Mutating a minibinder against an HNH endonuclease

The target is an HNH endonuclease, or possibly one domain of it. The binding site is broad, taking in an exposed strand edge, a polar patch of helix and loop residues, and a largely hydrophobic sheet surface next to the C-terminal tail.

Target sequence: MTEWREVVGYEGLYRVSEHGEVIGVIRKKIKKQFPNTSGYMSVGLCANGRQKNTTVHKIVALAFLDKAFESLEVNHIDGDKLNNHHSNLEWVTRLENLNHAKKMGLLRESTKVVAMPIDGSVGYFFVSINQAVKSGFNNGNIYNSINGKSPNHKGFNWAKVPSEMQIGEQP

Starting binder, 67 residues: MIEYELEGFNVKIEYLKDGEYEIEVYDDEGNLMMVEVFEIEVYSEYDLKLAAWMVVMMLKQRIKLQQ

The predicted pose of the binder on its target:
Amino acid sequence: MTEWREVVGYEGLYRVSEHGEVIGVIRKKIKKQFPNTSGYMSVGLCANGRQKNTTVHKIVALAFLDKAFESLEVNHIDGDKLNNHHSNLEWVTRLENLNHAKKMGLLRESTKVVAMPIDGSVGYFFVSINQAVKSGFNNGNIYNSINGKSPNHKGFNWAKVPSEMQIGEQP
Amino acid sequence: MIEYELEGFNVKIEYLKDGEYEIEVYDDEGNLMMVEVFEIEVYSEYDLKLAAWMVVMMLKQRIKLQQ
């Protein structure tokens, strides 16, 4: 039986499972999740008429893991930032999380792409083509959408992050 | 507050709290076209510019749907 707990700060509105699924209490509908520009899974939560896109790992960790003090950050134990099962998450110091910053620097040379849903909802940001492929998309079809050879791929319009947006020069 | 001009839109980014950023996109006439709040892990300006670009892409997709 899957355990569910209140989403901290959204009590009575949203609940989160031990696997990282998020459900709206009133509508009883599983919320769509999407990879963000930091490489993490995000979900849109609404309270008091305001919507915020919040990282799923923080939601899971706050609900299922004890936090010893406020400055701790969440680490993905297996290194897969999209795996938000509570057993894959731990609270760590910012120093312990330092390797994360180095990984982000190494990924800057990767081709980054976005998948924009045809319905206009929040898009998926993939830090590499390989991340998109692991999420179930086809490499050739992604490029066909980017290049205009087809209107979309799997209900998404695809775009590549322009190379001029890379931080290639140091001040 | 940080501002960008991206693909014909003006983007304003404001830090709120707890890693949350408010991103506002304006057209060339100054009309507010879109507002999003995202948690962003920021190590440099690059991360903010990526988020701004993402929101511009979302807006362009929504405009395309209206045509």

At the start, the binder's fourth strand pairs with the target backbone at N53, and the following binder loop reaches target Y40, H100 and R108. The binder's helix lies across target V114, M116 and F125. All structures and outcomes here are computed rather than measured, with each effect judged by how a predicted interface scores. Each mutant is made from the baseline, meaning the best design so far, and compared with it. Mutations always refer to the binder.

1. L50F, in the helix, makes the modelled interaction much weaker. The original leucine sits among target T37, K112, F125 and V161. With phenylalanine there, the binder cannot be placed reliably, so there are no new contacts to inspect. Both side chains are hydrophobic, which suggests that the trouble is the size or shape of the rigid ring. Leucine stays.

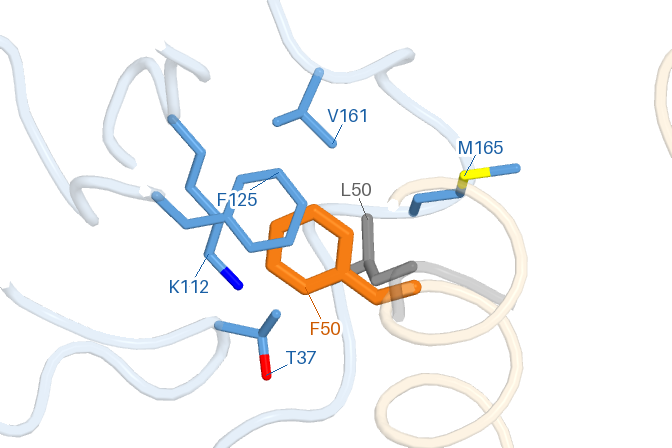
L50F beside target T37, K112, F125 and V161, with the old side chain gray, the new one orange and target residues blue. Dashes in these pictures mark polar contacts in a single prediction; the description keeps to bonds found in a majority of the models.

2. Y46E, near the start of the helix, is inferior by the score and is dropped. The tyrosine rests against target R108, M165 and Q166, while the mutant's position on the target is uncertain. Glutamate might seem a natural partner for the arginine, but a charge probably cannot replace the broad packing surface of the ring.

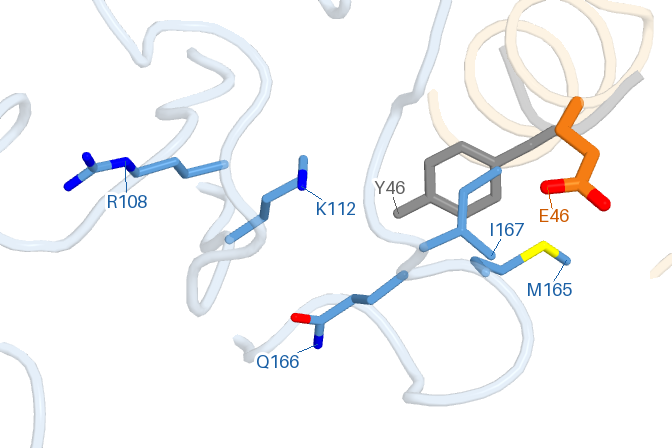
Y46E with target R108, K112, M165 and Q166.

3. K49L, also in the helix, leaves predicted binding about the same. Lysine only grazes target M165, whereas leucine packs against it. Nearby, binder W53 gains target F125 and binder Y46 gains a hydrogen bond to the backbone of target M165, but packing on target T54 and Q166 is lost. These shifts may cancel out, and the baseline keeps its lysine.

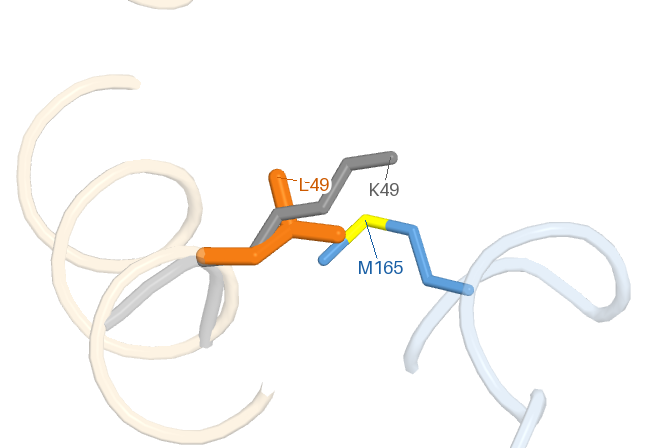
K49L next to target M165.

4. E20P, in the third strand, is predicted to diminish binding sharply. The glutamate lies against target K52 and forms a salt bridge with it, and the proline mutant yields no trustworthy complex. Proline removes the charge, but it also lacks a backbone NH and fits poorly in most strands, so damage to the binder's own sheet is a plausible cause. It is discarded.

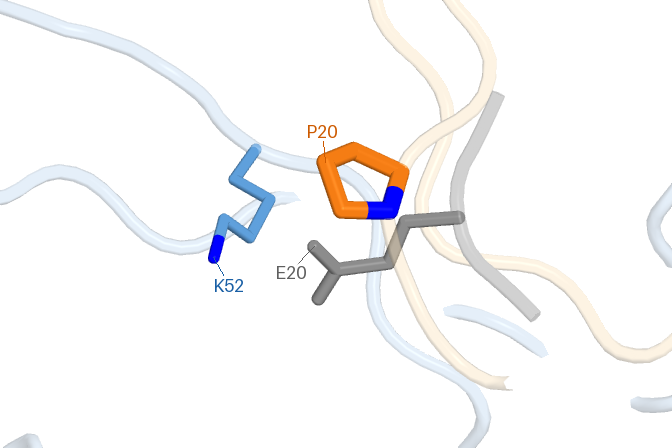
E20P next to target K52.

5. With Q61H, late in the helix, the modelled interaction gets stronger. Glutamine touches target M116 and hydrogen bonds to target N157. Histidine packs against both and hydrogen bonds to the backbone of target P117, while binder L65 loses contact with target D119. The ring seems to suit this spot by combining a flat face with a hydrogen bond donor. Q61H enters the baseline.

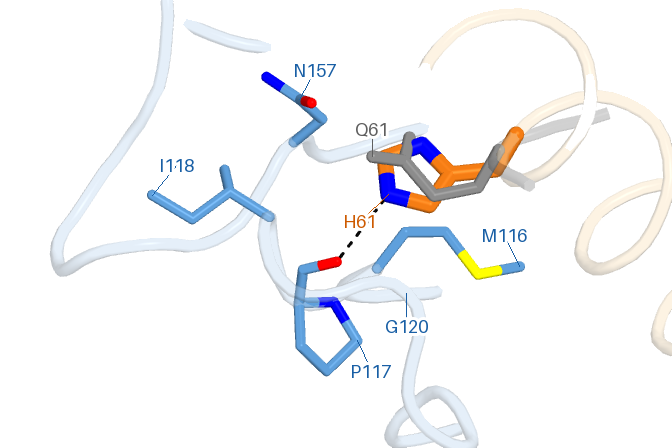
Q61H among target M116, P117, I118 and N157.

6. Y43Q, in the loop before the helix, is level with the baseline by the score. Tyrosine hydrogen bonds to target H100 and leans on target M104, while glutamine finds no consistent partner. Elsewhere the helix picks up target G168 and Y124, and binder L50 loses target V161. The tyrosine's contacts appear dispensable or easily offset, but the mutation is not adopted.

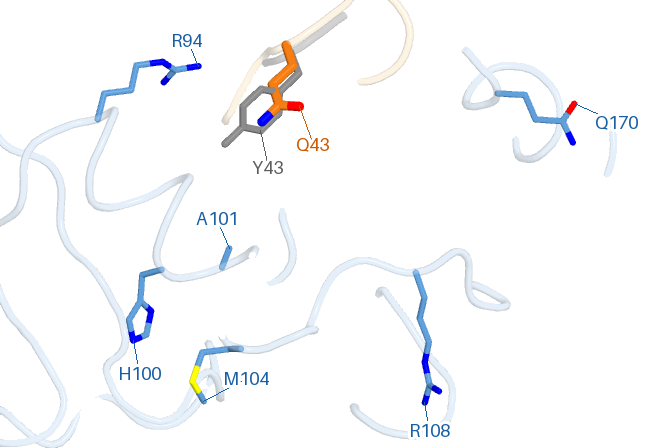
Y43Q with target H100, A101, M104 and R108.

7. E20W in the third strand, I40L in the loop and W53F in the helix are together predicted to boost binding. Binder W20 gives up the salt bridge to target K52 but spreads over target K52, N53 and T54. Binder L40, like the isoleucine, only brushes the target near S38. Binder F53 keeps target V161, P162 and M165 while losing V114, F125 and K160. Wider coverage of the target strand could explain the gain, but no mutation is tested alone, so none can take the credit. All three are carried forward.

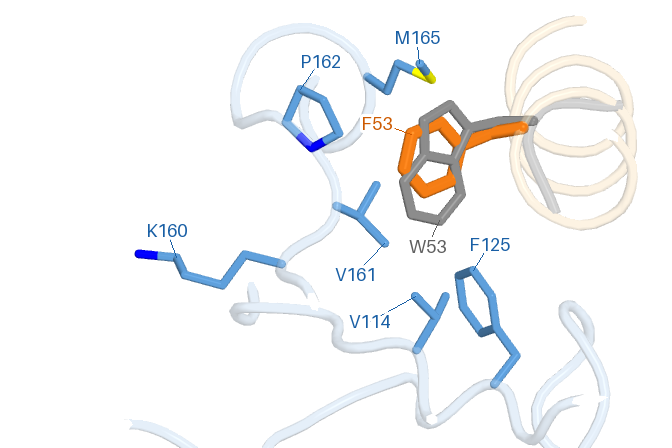
W53F with target V114, F125, V161, P162 and M165.

8. M54R, in the middle of the helix, is far inferior by the score. Methionine lies at the heart of the hydrophobic interface, against target T37, V114, M116, G123, Y124 and F125. No dependable arrangement emerges with arginine, probably because its charge would be buried without an acidic partner. The baseline keeps methionine.

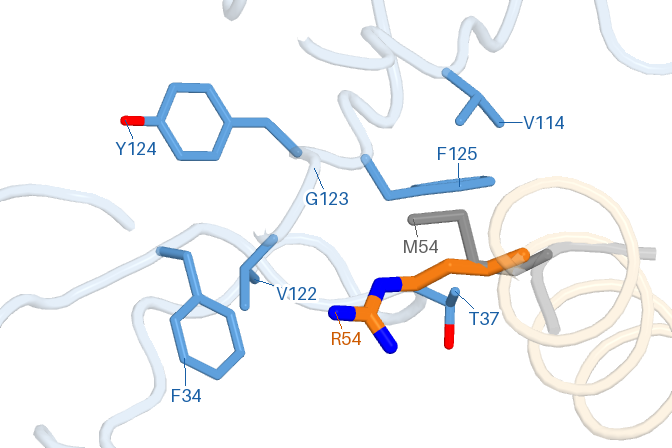
M54R among target T37, V114, G123, Y124 and F125.

9. M58R, one helical turn further on, leaves the modelled interaction far weaker and is rejected. This methionine rests on target M116, and with arginine the prediction no longer settles on a binding mode. The likely problem is again a charge on a nonpolar surface. A position with little direct contact can still be sensitive.

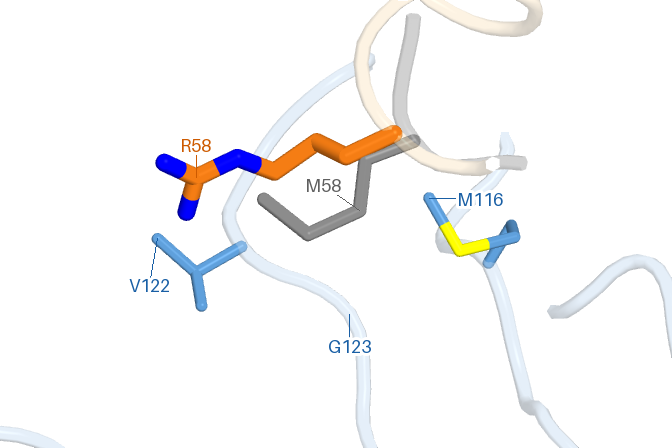
M58R with target M116, V122 and G123.

10. Combining F38H in the fourth strand with K49I and F53I in the helix is predicted to diminish binding greatly. In the baseline, binder F38 lies on target N53, binder K49 skims target M165, and binder F53 covers target V161, P162 and M165. The mutant complex is too uncertain to read. Losing the ring at position 53 or adding two beta-branched residues to a helix could be responsible, but the effects cannot be separated. None is kept.

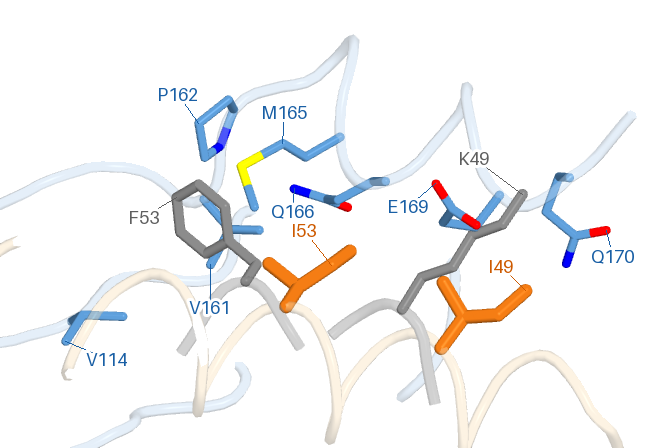
F53I and K49I near target V114, V161, P162 and M165.

11. With L40P in the loop plus M57A and H61Q in the helix, the modelled interaction gets much weaker. Binder L40 has only glancing contact with target T37 and S38, as does binder M57 with target V114, M116 and A159. Binder H61 supplies the hydrogen bond to target P117. The mutant has no reliable placement and is dropped. H61Q undoes an earlier gain, but a constrained loop or the space left by alanine may also contribute.

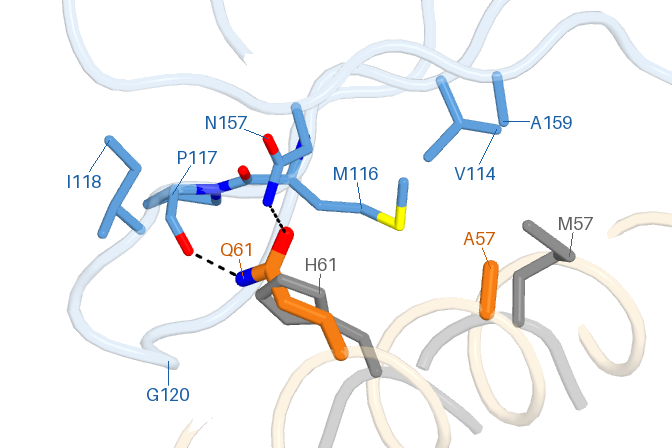
H61Q and M57A with target V114, M116, P117, N157 and A159.

12. Y46S is predicted to diminish binding. In this baseline the tyrosine reaches from the helix to target R108, K112, I167 and G168, whereas serine hardly reaches the last two. New contacts from binder Y43 and R62 do not make up the difference. Taken with Y46E, this suggests that the position needs a large packing surface, and tyrosine remains.

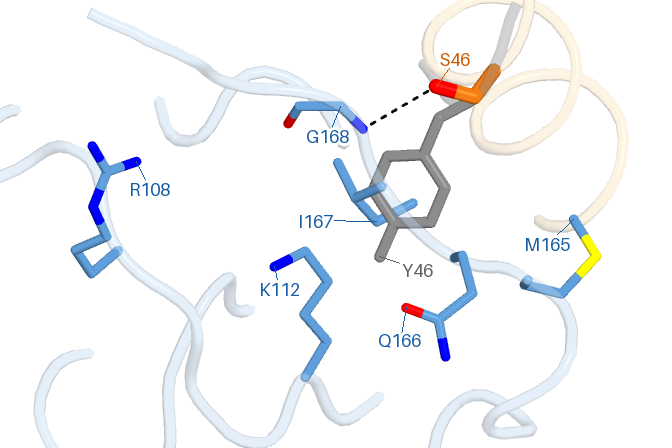
Y46S with target R108, K112, I167 and G168.

13. L50F, now made on the baseline carrying F53, is far inferior by the score. Leucine still fits against target T37, K112 and F125, and phenylalanine again leaves the complex unresolved. Shrinking the helix neighbour from tryptophan to phenylalanine apparently does not make room for a ring here. The baseline is unchanged.

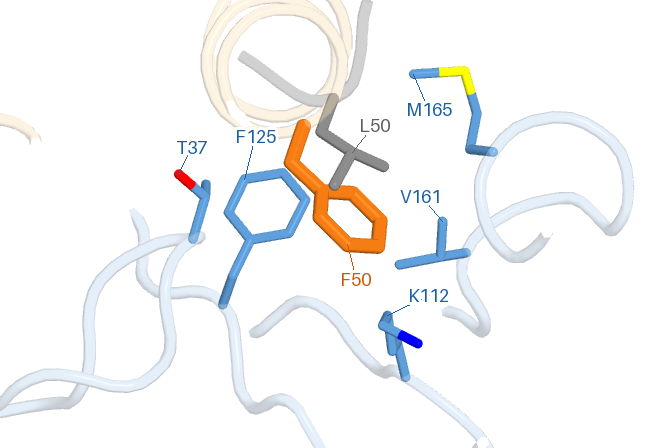
L50F among target T37, K112, F125 and V161.

14. A51S, in the helix, is superior by the score and becomes part of the baseline. Alanine only just reaches target T37, while serine hydrogen bonds to it. Around it, binder F53 gains target V114, binder M58 gains target G123, and binder R62 recovers a hydrogen bond to the backbone of target G120, although binder M54 loses target T37 and M116. The hydroxyl probably helps by giving the threonine a polar partner with little added bulk.

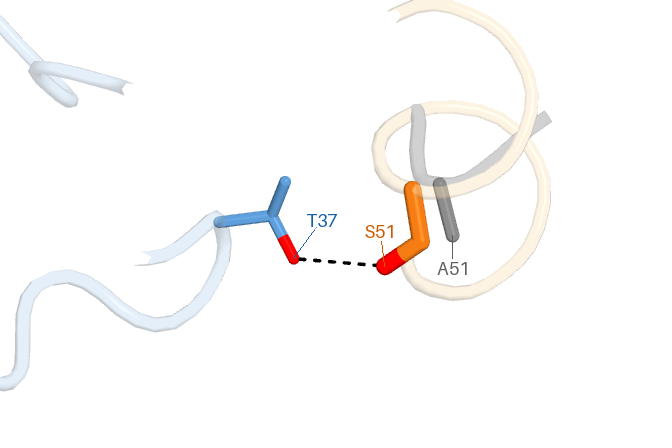
A51S next to target T37.

15. F38E, in the fourth strand, is predicted to boost binding and is kept. Both side chains lie against target N53. Binder M54 regains target T37, and binder V37 loses one hydrogen bond to target N53 while keeping the backbone pairing. These contacts do not clearly explain the gain, though glutamate may simply suit a polar edge better than phenylalanine does.

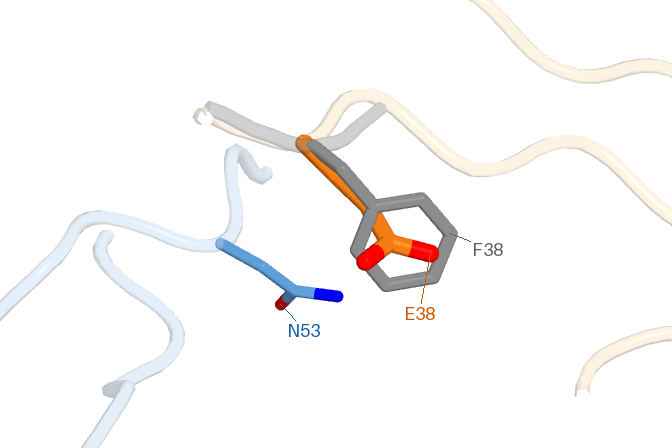
F38E next to target N53.

16. H61F makes the modelled interaction weaker. Phenylalanine keeps the packing on target M116 and N157 and extends it to P117 and I118, but it cannot hydrogen bond to the target backbone as histidine does. Binder Y43 also loses target H100, and binder M57 loses target M116. Histidine stays, and its advantage over both glutamine and phenylalanine points to the bond with target P117.

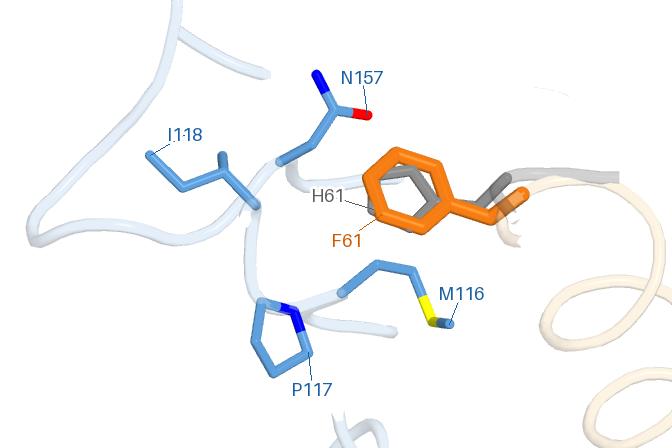
H61F with target M116, P117, I118 and N157.

17. L65R, near the end of the helix, is inferior by the score. Leucine sits against target I118. Arginine instead hydrogen bonds to the backbone of target I118 and D119 and lies along D119 and G120. Meanwhile binder M57, M58 and R62 lose their contacts with target M116, G123 and G120, respectively. The new bonds apparently do not repay the lost packing, so leucine is retained.

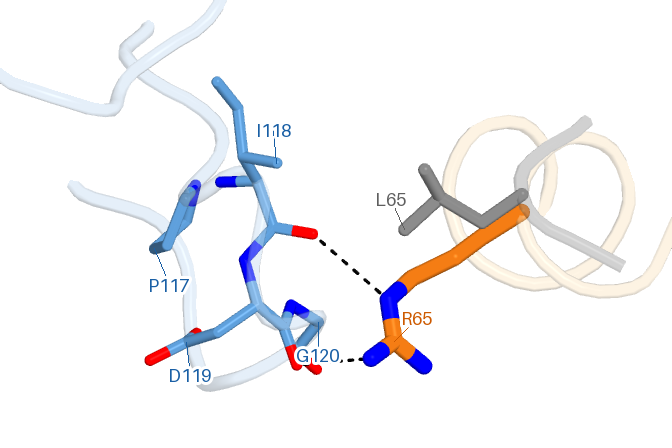
L65R beside target P117, I118, D119 and G120.

18. E5W in the first strand, together with L50V and M58W in the helix, is predicted to diminish binding severely. Binder E5 pairs with the backbone of target G168 and hydrogen bonds to target Q170. Binder L50 meets target T37, K112 and F125, and binder M58 meets target M116 and G123. The mutant gives no credible complex and is set aside. A lost polar contact, an underfilled pocket and crowding are all possible, and none can be singled out.

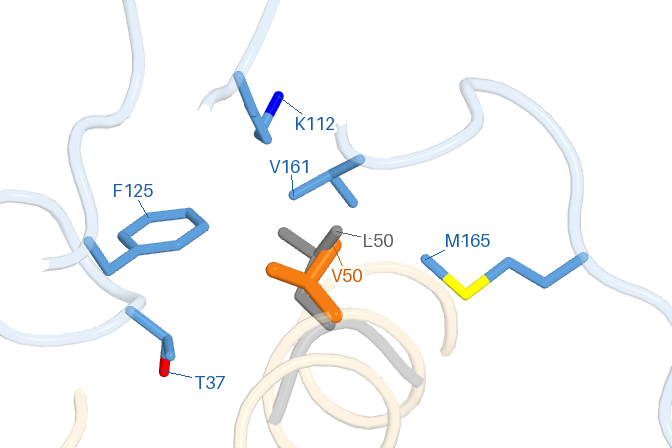
L50V among target T37, K112, F125 and V161.

19. With K49V, the modelled interaction gets weaker, so lysine stays. In this baseline the lysine lies along target I167, whereas valine contacts target M165. Leucine also reaches that methionine and is neutral on the starting design, so hydrophobicity alone is an unlikely explanation. Valine's poor fit in helices, or the loss of the contact with target I167, may matter more.

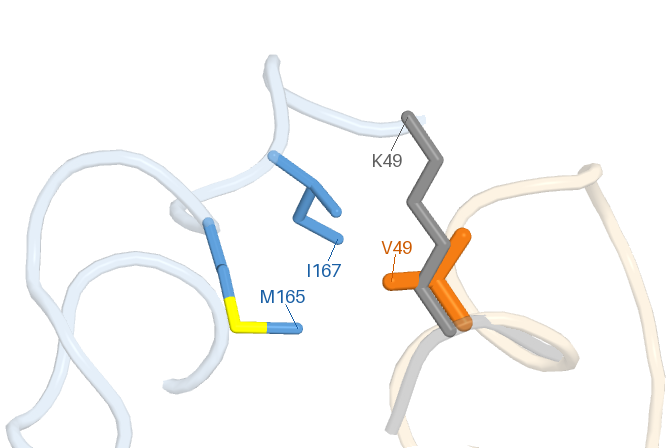
K49V with target M165 and I167.

The best design is mutant 15, which carries E20W, F38E, I40L, A51S, W53F and Q61H. It is far superior to the start by the score, and its interface is predicted with confidence.

Final sequence: MIEYELEGFNVKIEYLKDGWYEIEVYDDEGNLMMVEVEELEVYSEYDLKLSAFMVVMMLKHRIKLQQ

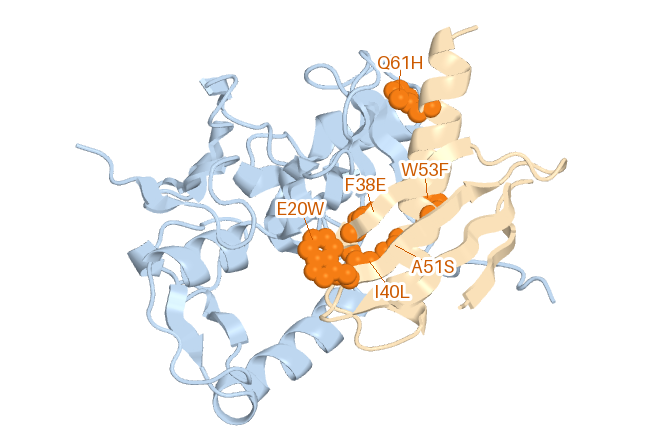
The whole final complex, with the target pale blue, the binder pale orange and the side chains that differ from the start as orange spheres.

The predictions favor a binder whose helix presents a well-fitted hydrophobic face to target V114, M116, F125 and their neighbours. That means leucine at binder position 50 and methionines at 54 and 58, flanked by tyrosine at 46 for target R108 and K112 and leucine at 65 for target I118. An aromatic residue at binder position 53 covers target V161, P162 and M165, although that position is only ever changed alongside others.

Polar groups are favored where they meet a specific partner, as binder S51 does with target T37 and binder H61 with the backbone of target P117. At the strand edge, the best model pairs binder V37 and E39 with target N53, adds a salt bridge from binder E39 to target K58, and hydrogen bonds binder E41 to target Y40 and H100, though none of these binder residues is tested by mutation. Glutamate is preferred to phenylalanine at binder position 38, and tryptophan at 20 is part of a favorable combination. Binder position 43 tolerates glutamine and 49 tolerates leucine, with no gain from either.

The predictions argue against arginine at binder positions 54, 58 and 65, phenylalanine at 50 or 61, serine or glutamate at 46, valine at 49 and proline at 20. On this target they reward a side chain that matches its spot in size and polarity, and extra contacts alone are no guarantee of a gain.